The target is an Actinomycetes protein described as a transcriptional regulator, effector binding domain protein.

Target sequence: MSYDIRFQDRDEQPAGVVAGDVTVDRIADFIGAAFRKVVAVAERSGTALAGPPFARYRPLPGGVWNVEAGFPLDREIAPDGEVEPTALPAGPVVTTVHVGGYDTVEPAYIALTSWIAEHGYLTVGEAWECYLDGPNVPDPRTEIVMPVTRPDARLN

Starting minibinder sequence: MKQKLSPELKKVVDSMGFPEEIVEVFEENADIFNEYYEKYGDRPEAKRLMIVFLQYNLAKANQ

Predicted complex (target, then binder):
Amino acid sequence: MSYDIRFQDRDEQPAGVVAGDVTVDRIADFIGAAFRKVVAVAERSGTALAGPPFARYRPLPGGVWNVEAGFPLDREIAPDGEVEPTALPAGPVVTTVHVGGYDTVEPAYIALTSWIAEHGYLTVGEAWECYLDGPNVPDPRTEIVMPVTRPDARLN
Amino acid sequence: MKQKLSPELKKVVDSMGFPEEIVEVFEENADIFNEYYEKYGDRPEAKRLMIVFLQYNLAKANQ
Repeated sequence: MSYDIRFQDRDEQPAGVVAGDVTVDRIADFIGAAFRKVVAVAERSGTALAGPPFARYRPLPGGVWNVEAGFPLDREIAPDGEVEPTALPAGPVVTTVHVGGYDTVEPAYIALTSWIAEHGYLTVGEAWECYLDGPNVPDPRTEIVMPVTRPDARLN
Repeated sequence: MKQKLSPELKKVVDSMGFPEEIVEVFEENADIFNEYYEKYGDRPEAKRLMIVFLQYNLAKANQ
């Protein structure tokens, strides 16, 4: 499979999310509920959604995952129930867009990870998925985003 | 002595086609990847997140 892999420098992006520590088998249900909750808060507050929904993953011990799921917003919000303010970080990222069912995205992760290693970047140990198409699209587009750094060249 | 990747997980990792330096990260951390694989197996969502877990361990090793 061939992916168009892009290196980009991103600005910090305000967002509203629901955060939770979940096992892998609970992630899909958690994300769906989180998206609905964030939309409801944005509607109540008059805050505009600034892009597609996302899920951000960080590992925890014991095969548990810290998941932040929600929407980018046009401004910072106050906490409202389960919905919390956060931001997607500024800085360099490596991204690609996968087309296909959500259970088919593994090759995109492999391609990104291999590209990062081959081009001399370092991972920061997290990734997020941006869901570019709605749930009724048969082969949805998913952007996978991996923040990176360049190694310090203090030796050699 | 370090654990080796289980035979089943080794096949999964080899099928991903990573550069050798990435495969070495799996092998040097086989105990935590074996434990992860025992918990979740071959589920597609778990396999992609295992790659994020690898990246986390690689990032920690480079600190």

All structures and binding effects here are computed rather than measured, and they may be mistaken.

The first variant mutates the binder's valine 52 to serine and glutamine 55 to leucine. Predicted binding is much weaker. Both positions lie on helix 3, where Val52 rests against the target's Trp65, Tyr109 and Glu126, and Gln55 hydrogen-bonds to target Thr113 and the backbone of Thr123. The variant has no reliable placement on the target. Serine offers less nonpolar surface and the leucine side chain cannot hydrogen-bond, so either could be responsible. The starting design remains the template, the best design so far and the one that receives the next mutations.

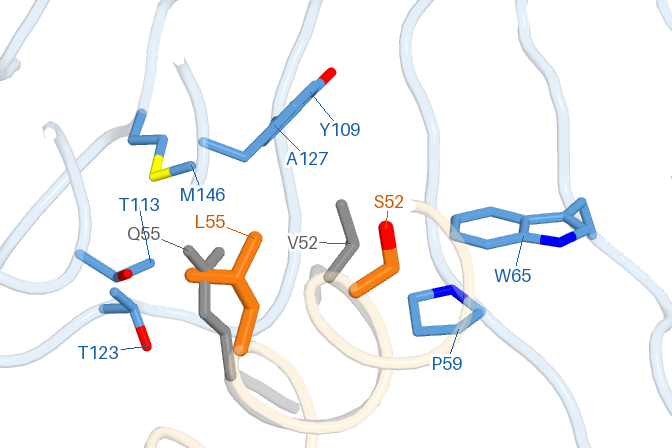
Valine 52 to serine and glutamine 55 to leucine near target Trp65, Tyr109 and Thr113, with old side chains gray, new ones orange and target residues blue. Throughout, dashed lines are the polar contacts of just the one model drawn; some don't hold up in repeat predictions, and the text doesn't count them.

Next, glutamate 21 to serine in binder helix 2 is paired with arginine 43 to glutamate in the following loop. The pair is predicted to stabilize the complex. Position 21 only grazes target Ala117 before and after, while position 43 gives up a faint contact with target Asp25. Nearby, binder Glu45 and Ala46 gain packing against target Ile27 and Val24, respectively. The mutated residues' own contacts do not explain the gain. This variant becomes the template.

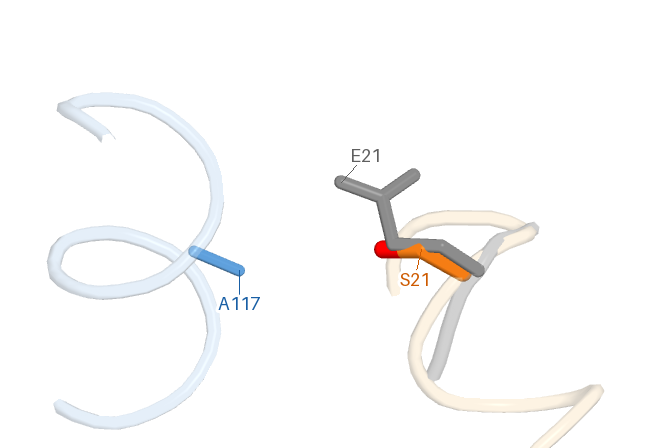
Glutamate 21 to serine, beside target Ala117.

Mutating phenylalanine 18 to isoleucine and valine 52 to isoleucine makes the design far less likely to bind, by the model. In the template, Phe18 reaches from a loop to the target's helical Ile110 and Thr113, and Val52 sits against target Trp65 and Tyr109. No convincing complex emerges for the variant. Isoleucine may be a poor substitute for a flat ring at 18, or too bulky at 52. Neither mutation is kept.

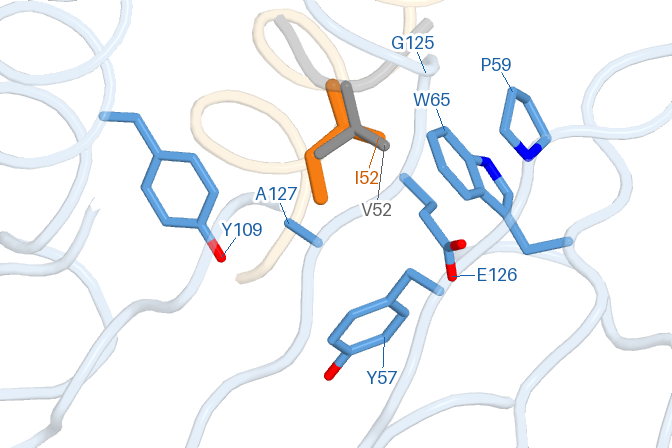
Valine 52 to isoleucine, among target Tyr57, Trp65 and Tyr109.

Tyrosine 40 to arginine, together with lysine 47 to methionine, is expected to hurt badly. On binder helix 2, Tyr40 packs against target Val24 and Gly63 and hydrogen-bonds to their backbones. On helix 3, Lys47 forms a salt bridge with target Glu106. The variant's binding position is uncertain, but methionine has no charge to sustain that bridge, and flexible arginine probably cannot mimic a hydroxyl held on a rigid ring. The template stands.

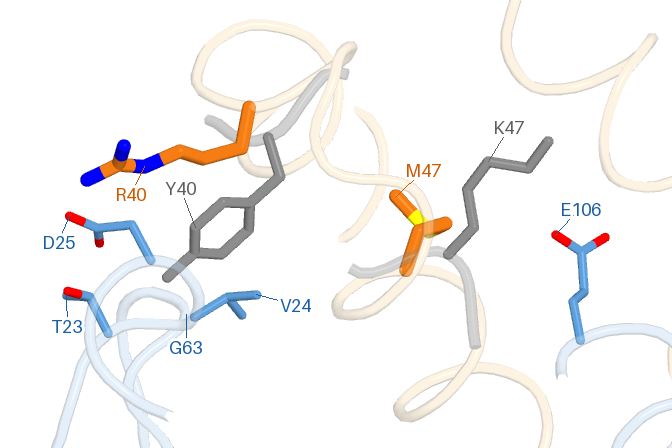
Tyrosine 40 to arginine and lysine 47 to methionine, laid onto the template's pose near target Val24, Gly63 and Glu106.

With lysine 39 to arginine and alanine 59 to glycine, predicted binding is much weaker. Binder position 39, on helix 2, stays at the fringe near target Gly62. Ala59, late in binder helix 3, packs against target Thr123 and Val124, whereas glycine merely brushes Thr123. Removing the methyl group may cost both packing and helix stability. Elsewhere, binder Tyr36 trades target Gly63 and Trp65 for Val24, and binder Tyr40 loses its hydrogen bond to that valine. Both mutations are dropped.

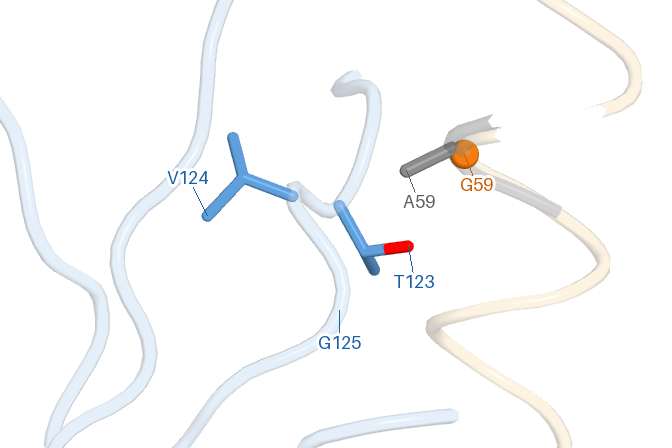
Alanine 59 to glycine, beside target Thr123, Val124 and Gly125.

Arginine 48 to lysine and asparagine 62 to glycine, both in binder helix 3, are together predicted to be harmful. Arg48 lies along target Val105, Glu106 and Tyr109 and forms a salt bridge with Glu129. Lysine keeps the bridge but packs only against Tyr109, suggesting that arginine's shape matters as well as its charge. However, binder position 62 also loses a light touch on target Leu122, and binder Tyr36 and Tyr40 rearrange as in the previous variant. The template is unchanged.

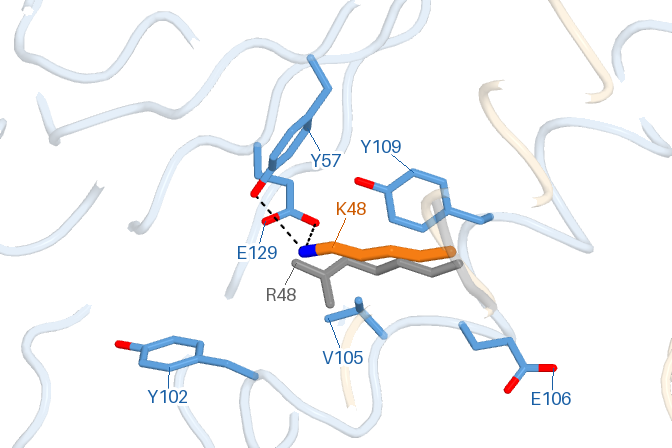
Arginine 48 to lysine, with target Val105, Glu106, Tyr109 and Glu129.

Combining arginine 48 to alanine with tyrosine 56 to phenylalanine is predicted to destabilize the complex greatly. Binder Ala48 still meets target Tyr109, but the salt bridge to Glu129 and the packing along Val105 and Glu106 disappear, and the binder shifts on the target. Further along helix 3, either ring at 56 contacts target Pro59. This makes the loss of arginine the likelier cause, although the pair does not isolate it. Neither mutation goes forward.

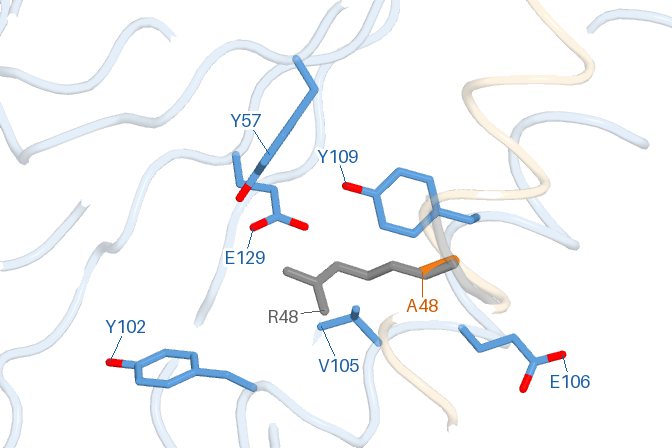
Arginine 48 to alanine, near target Val105, Tyr109 and Glu129.

A variant carrying phenylalanine 18 to leucine and alanine 59 to serine is much less likely to bind, by the model. Binder Leu18 still reaches target Ile110 and Thr113, while binder Ser59 keeps target Val124 but no longer packs against Thr123. The binder's Tyr36 and Tyr40 again rearrange, a response that recurs with unrelated mutations. Poorer nonpolar packing may contribute, but the modest local changes do not fully explain so large a drop. The template stays.

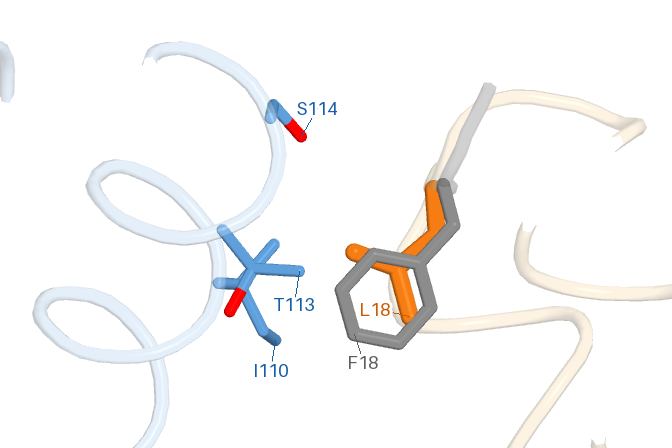
Phenylalanine 18 to leucine, beside target Ile110, Thr113 and Ser114.

After proline 19 to arginine and phenylalanine 53 to glutamine, predicted binding is stronger. In the binder's first loop, Pro19 lies against target Ser114 and Glu118, whereas Arg19 hydrogen-bonds to the backbone of target Ala117. On helix 3, Gln53 preserves phenylalanine's packing with target Pro59 and Trp65, so a ring appears unnecessary there. Binder Asn62 also gains packing with target Leu122, while binder Ile22 loses Ala117. The new hydrogen bond may help, but the credit cannot be divided. Both mutations enter the template.

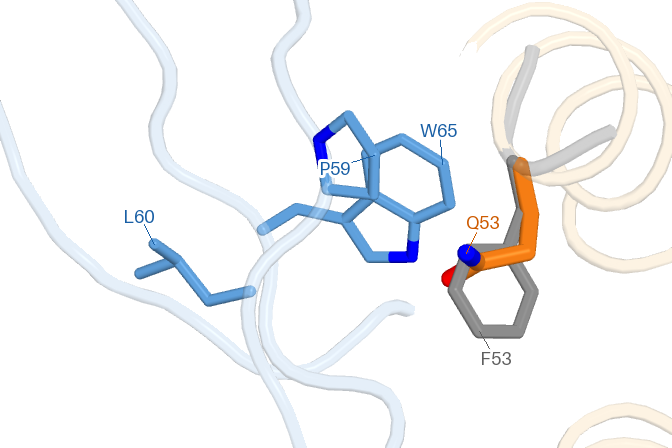
Phenylalanine 53 to glutamine, with target Pro59, Leu60 and Trp65.

Glutamate 35 to glutamine plus lysine 47 to tryptophan is predicted to be very harmful. Position 35, on binder helix 2, loses only a marginal contact with target Gly62. Binder Trp47 still leans on target Glu106 but cannot pair with its charge. In addition, binder Tyr40 loses its hydrogen bonds to the target backbone at Val24 and Gly63. These polar losses plausibly outweigh some added packing by binder Arg48 and Leu49. The variant is set aside.

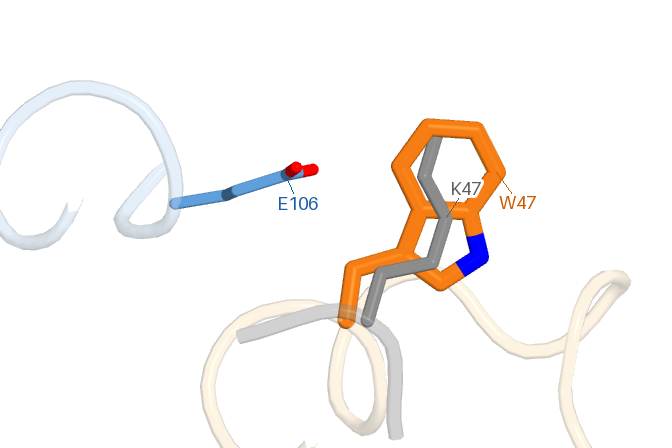
Lysine 47 to tryptophan, next to target Glu106.

Serine 21 to glutamate, which restores the starting residue, comes with glutamine 53 to lysine. The combination is expected to hurt considerably. Neither residue at binder position 21 holds a steady contact. Binder Lys53 keeps target Trp65 but loses Pro59, and the backbone of binder Gln55 no longer hydrogen-bonds to target Thr123. A positive charge may suit this largely nonpolar patch less than neutral glutamine or phenylalanine does, though an indirect effect of Glu21 is possible. The template keeps Ser21 and Gln53.

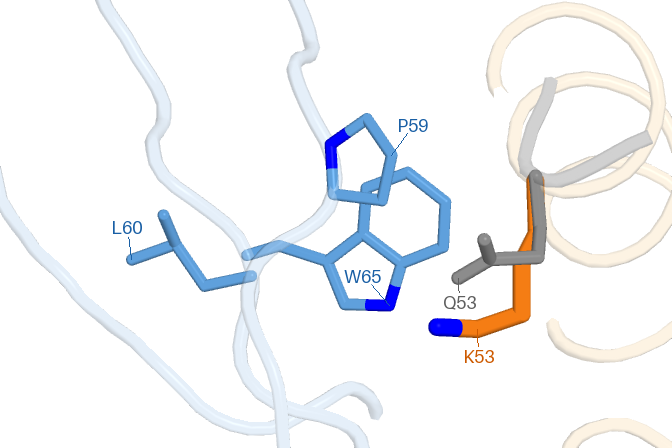
Glutamine 53 to lysine, near target Pro59, Leu60 and Trp65.

Predicted binding is far weaker with leucine 49 to valine and glutamine 55 to tyrosine. On the template's helix 3, Leu49 meets the target's Tyr57 and Trp65, while Gln55 hydrogen-bonds to target Thr113 and fits against Thr123 and Met146. The variant cannot be placed with confidence. Valine may be too short to reach the aromatic rings, and tyrosine may be unable to reproduce glutamine's bonding geometry. Neither is retained.

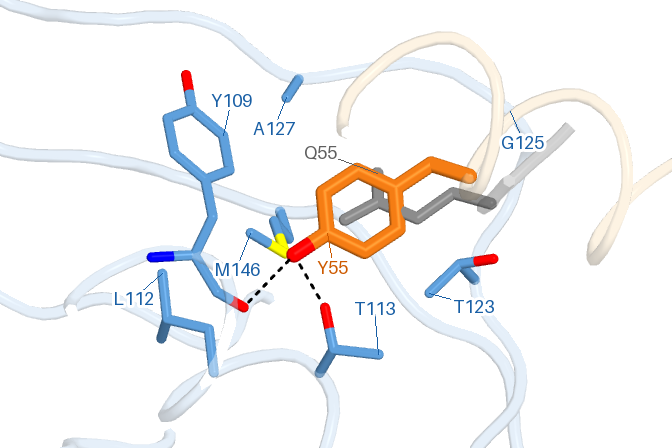
Glutamine 55 to tyrosine, among target Thr113, Thr123 and Met146.

Pairing phenylalanine 18 to leucine with arginine 48 to methionine is predicted to destabilize the complex severely. There is no dependable bound structure from which to read new contacts. Methionine is long but neutral, so it cannot replace the salt bridge from binder Arg48 to target Glu129. Leucine may also cover target Ile110 and Thr113 less well than phenylalanine does. The template remains as it is.

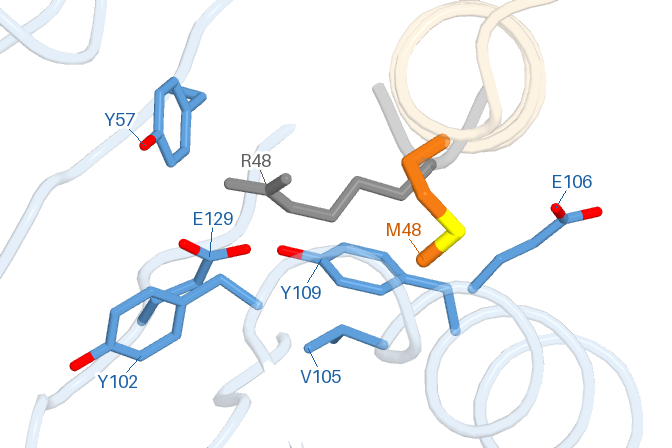
Arginine 48 to methionine, laid onto the template's pose near target Glu106, Tyr109 and Glu129.

Leucine 58 to glutamine and alanine 59 to methionine, near the end of binder helix 3, are together expected to help. Position 58 remains peripheral, just brushing target Thr123, so a polar residue may suit it. Met59 contacts target Val124, as alanine does, but has more nonpolar surface to offer. Binder Ile51 and Tyr56 gain packing with target Thr113 and Gly125, respectively, while binder Glu45 and Asn62 lose contacts. The helix may sit more snugly as a result of either mutation or both. This variant is the new template.

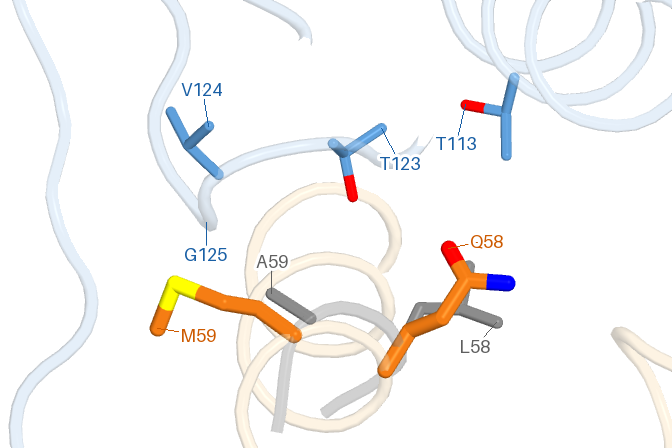
Leucine 58 to glutamine and alanine 59 to methionine, beside target Thr113, Thr123 and Val124.

By the model, glutamate 8 to lysine with glutamine 55 to leucine leaves the design much less likely to bind. Glu8, on binder helix 1, has no lasting contact with the target, whereas Gln55 hydrogen-bonds to target Thr113 and Thr123. The variant finds no well-defined position. Leucine at 55 has now accompanied a large loss with different partner mutations, which suggests a need for glutamine's polar amide without proving it. Both mutations are discarded.

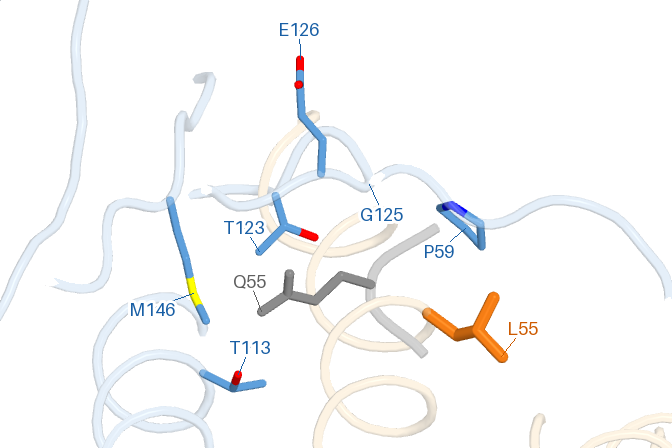
Glutamine 55 to leucine, laid onto the template's pose near target Thr113, Thr123 and Met146.

Another variant combines tyrosine 40 to phenylalanine with glutamine 55 to serine, and its predicted binding is much weaker. Its placement is unreliable, so the explanation rests on the template. Phenylalanine lacks the hydroxyl that lets binder Tyr40 bond to the target backbone at Val24 and Gly63. Serine is polar but probably too short to both reach target Thr113 and pack against Met146. The template is retained.

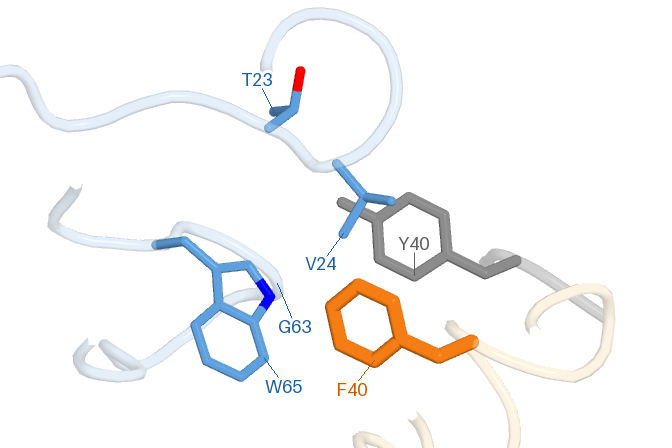
Tyrosine 40 to phenylalanine, with target Thr23, Val24, Gly63 and Trp65.

On binder helix 2, tyrosine 36 to phenylalanine and lysine 39 to glutamate are jointly predicted to be harmful. Phe36 keeps target Trp65 but exchanges Gly63 for Val24, and Glu39 loses lysine's faint contacts with target Thr23, Gly62 and Gly63. Binder Tyr40 also lets go of Gly63. A looser hold on this part of the target may explain the result, despite a new hydrogen bond from binder Arg48 to target Tyr57. The template does not change.

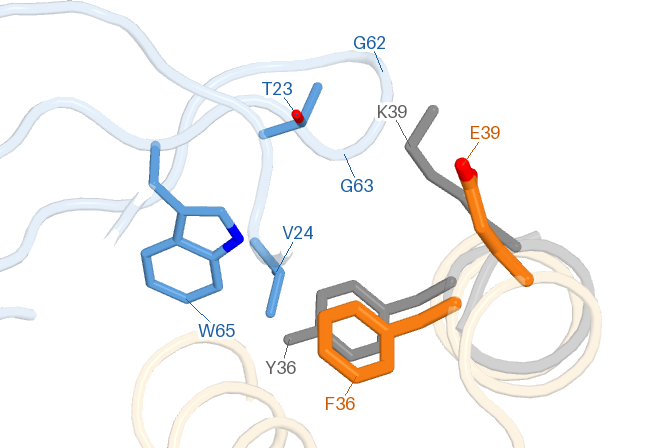
Tyrosine 36 to phenylalanine and lysine 39 to glutamate, near target Val24, Gly62, Gly63 and Trp65.

Mutating arginine 48 to tyrosine and leucine 49 to isoleucine is expected to hurt greatly. In the current template, Arg48 hydrogen-bonds to the backbone of target Tyr102 as well as pairing with Glu129, and Leu49 lies against target Tyr57 and Trp65. The variant yields no trustworthy complex. Tyrosine removes the positive charge, and isoleucine, which branches closer to the backbone than leucine, may fit the aromatic surface poorly. Neither is adopted.

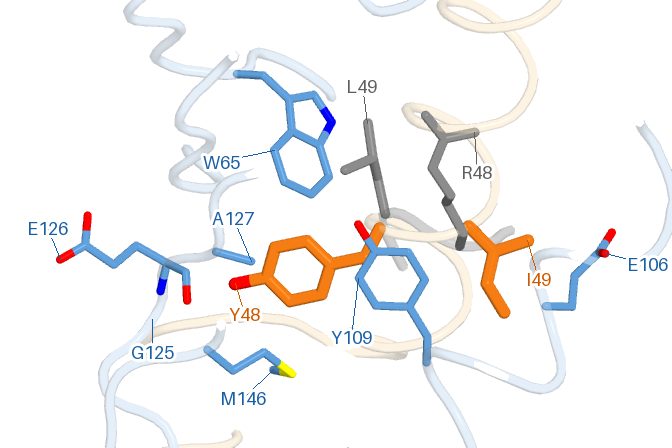
Arginine 48 to tyrosine and leucine 49 to isoleucine, with target Trp65, Glu106 and Tyr109.

Phenylalanine 18 to leucine together with methionine 59 to tryptophan is predicted to destabilize the complex strongly. Binder Leu18 only skims target Ile110 and Ser114, in place of phenylalanine's packing against Ile110 and Thr113, and binder Ile51 loses Thr113 too. Binder Trp59 keeps target Val124 and adds Thr123. The lost contacts point toward position 18, although tryptophan's bulk could also disturb the fit. The template stands.

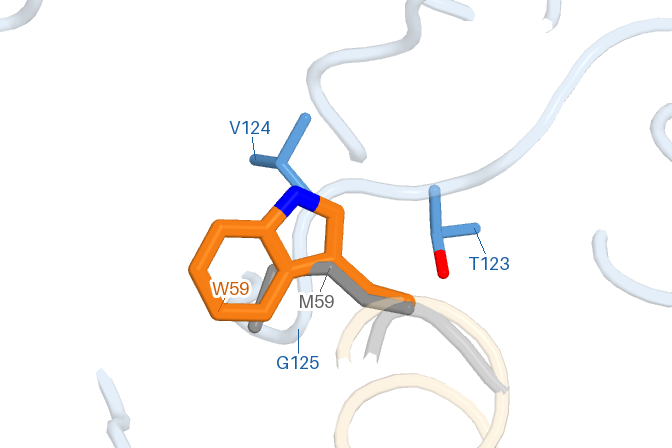
Methionine 59 to tryptophan, beside target Thr123, Val124 and Gly125.

The best design overall carries proline 19 to arginine, glutamate 21 to serine, arginine 43 to glutamate, phenylalanine 53 to glutamine, leucine 58 to glutamine and alanine 59 to methionine. Its predicted binding is far stronger than that of the starting design, and its interface is modelled with confidence.

Final sequence: MKQKLSPELKKVVDSMGFRESIVEVFEENADIFNEYYEKYGDEPEAKRLMIVQLQYNQMKANQ

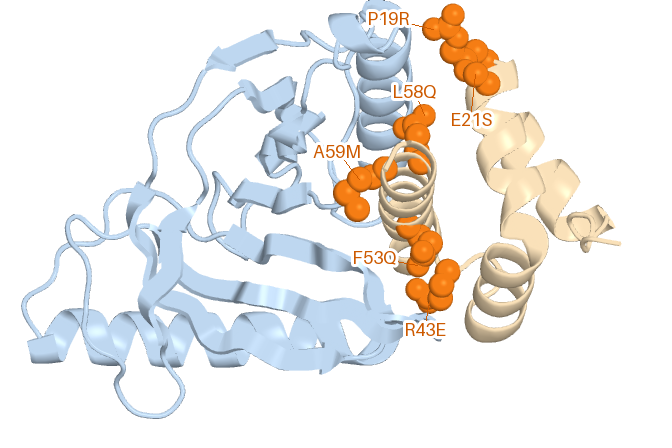
The whole final complex, with the target pale blue, the binder pale orange and side chains that differ from the start as orange spheres.

Because the mutations come in pairs, preferences at single positions are inferences. The predictions favor a binder whose helix 3 carries most of the interface, with aliphatic Leu49, Ile51 and Val52 covering the target surface formed by Tyr57, Trp65, Tyr109 and Ile110. Polar anchors flank this core: binder Lys47 and Arg48 pair with target Glu106 and Glu129, and binder Gln55 hydrogen-bonds to target Thr113. On the same helix, neutral glutamine is favored at 53, as is methionine at 59 against target Val124.

Outside that helix, the predictions favor aromatic Phe18 against target Ile110, Arg19 donating a hydrogen bond to the backbone of target Ala117, and tyrosines at 36 and 40 beside target Gly63. They argue against removing the binder's charges at 47 and 48, replacing Gln55 or Phe18, stripping the hydroxyls from Tyr36 and Tyr40, placing lysine at 53 or putting glycine at 59. Even conservative swaps at binder positions 49 and 52 appear only in variants with much weaker predicted binding, suggesting that this target needs the side chain's shape as well as its hydrophobicity.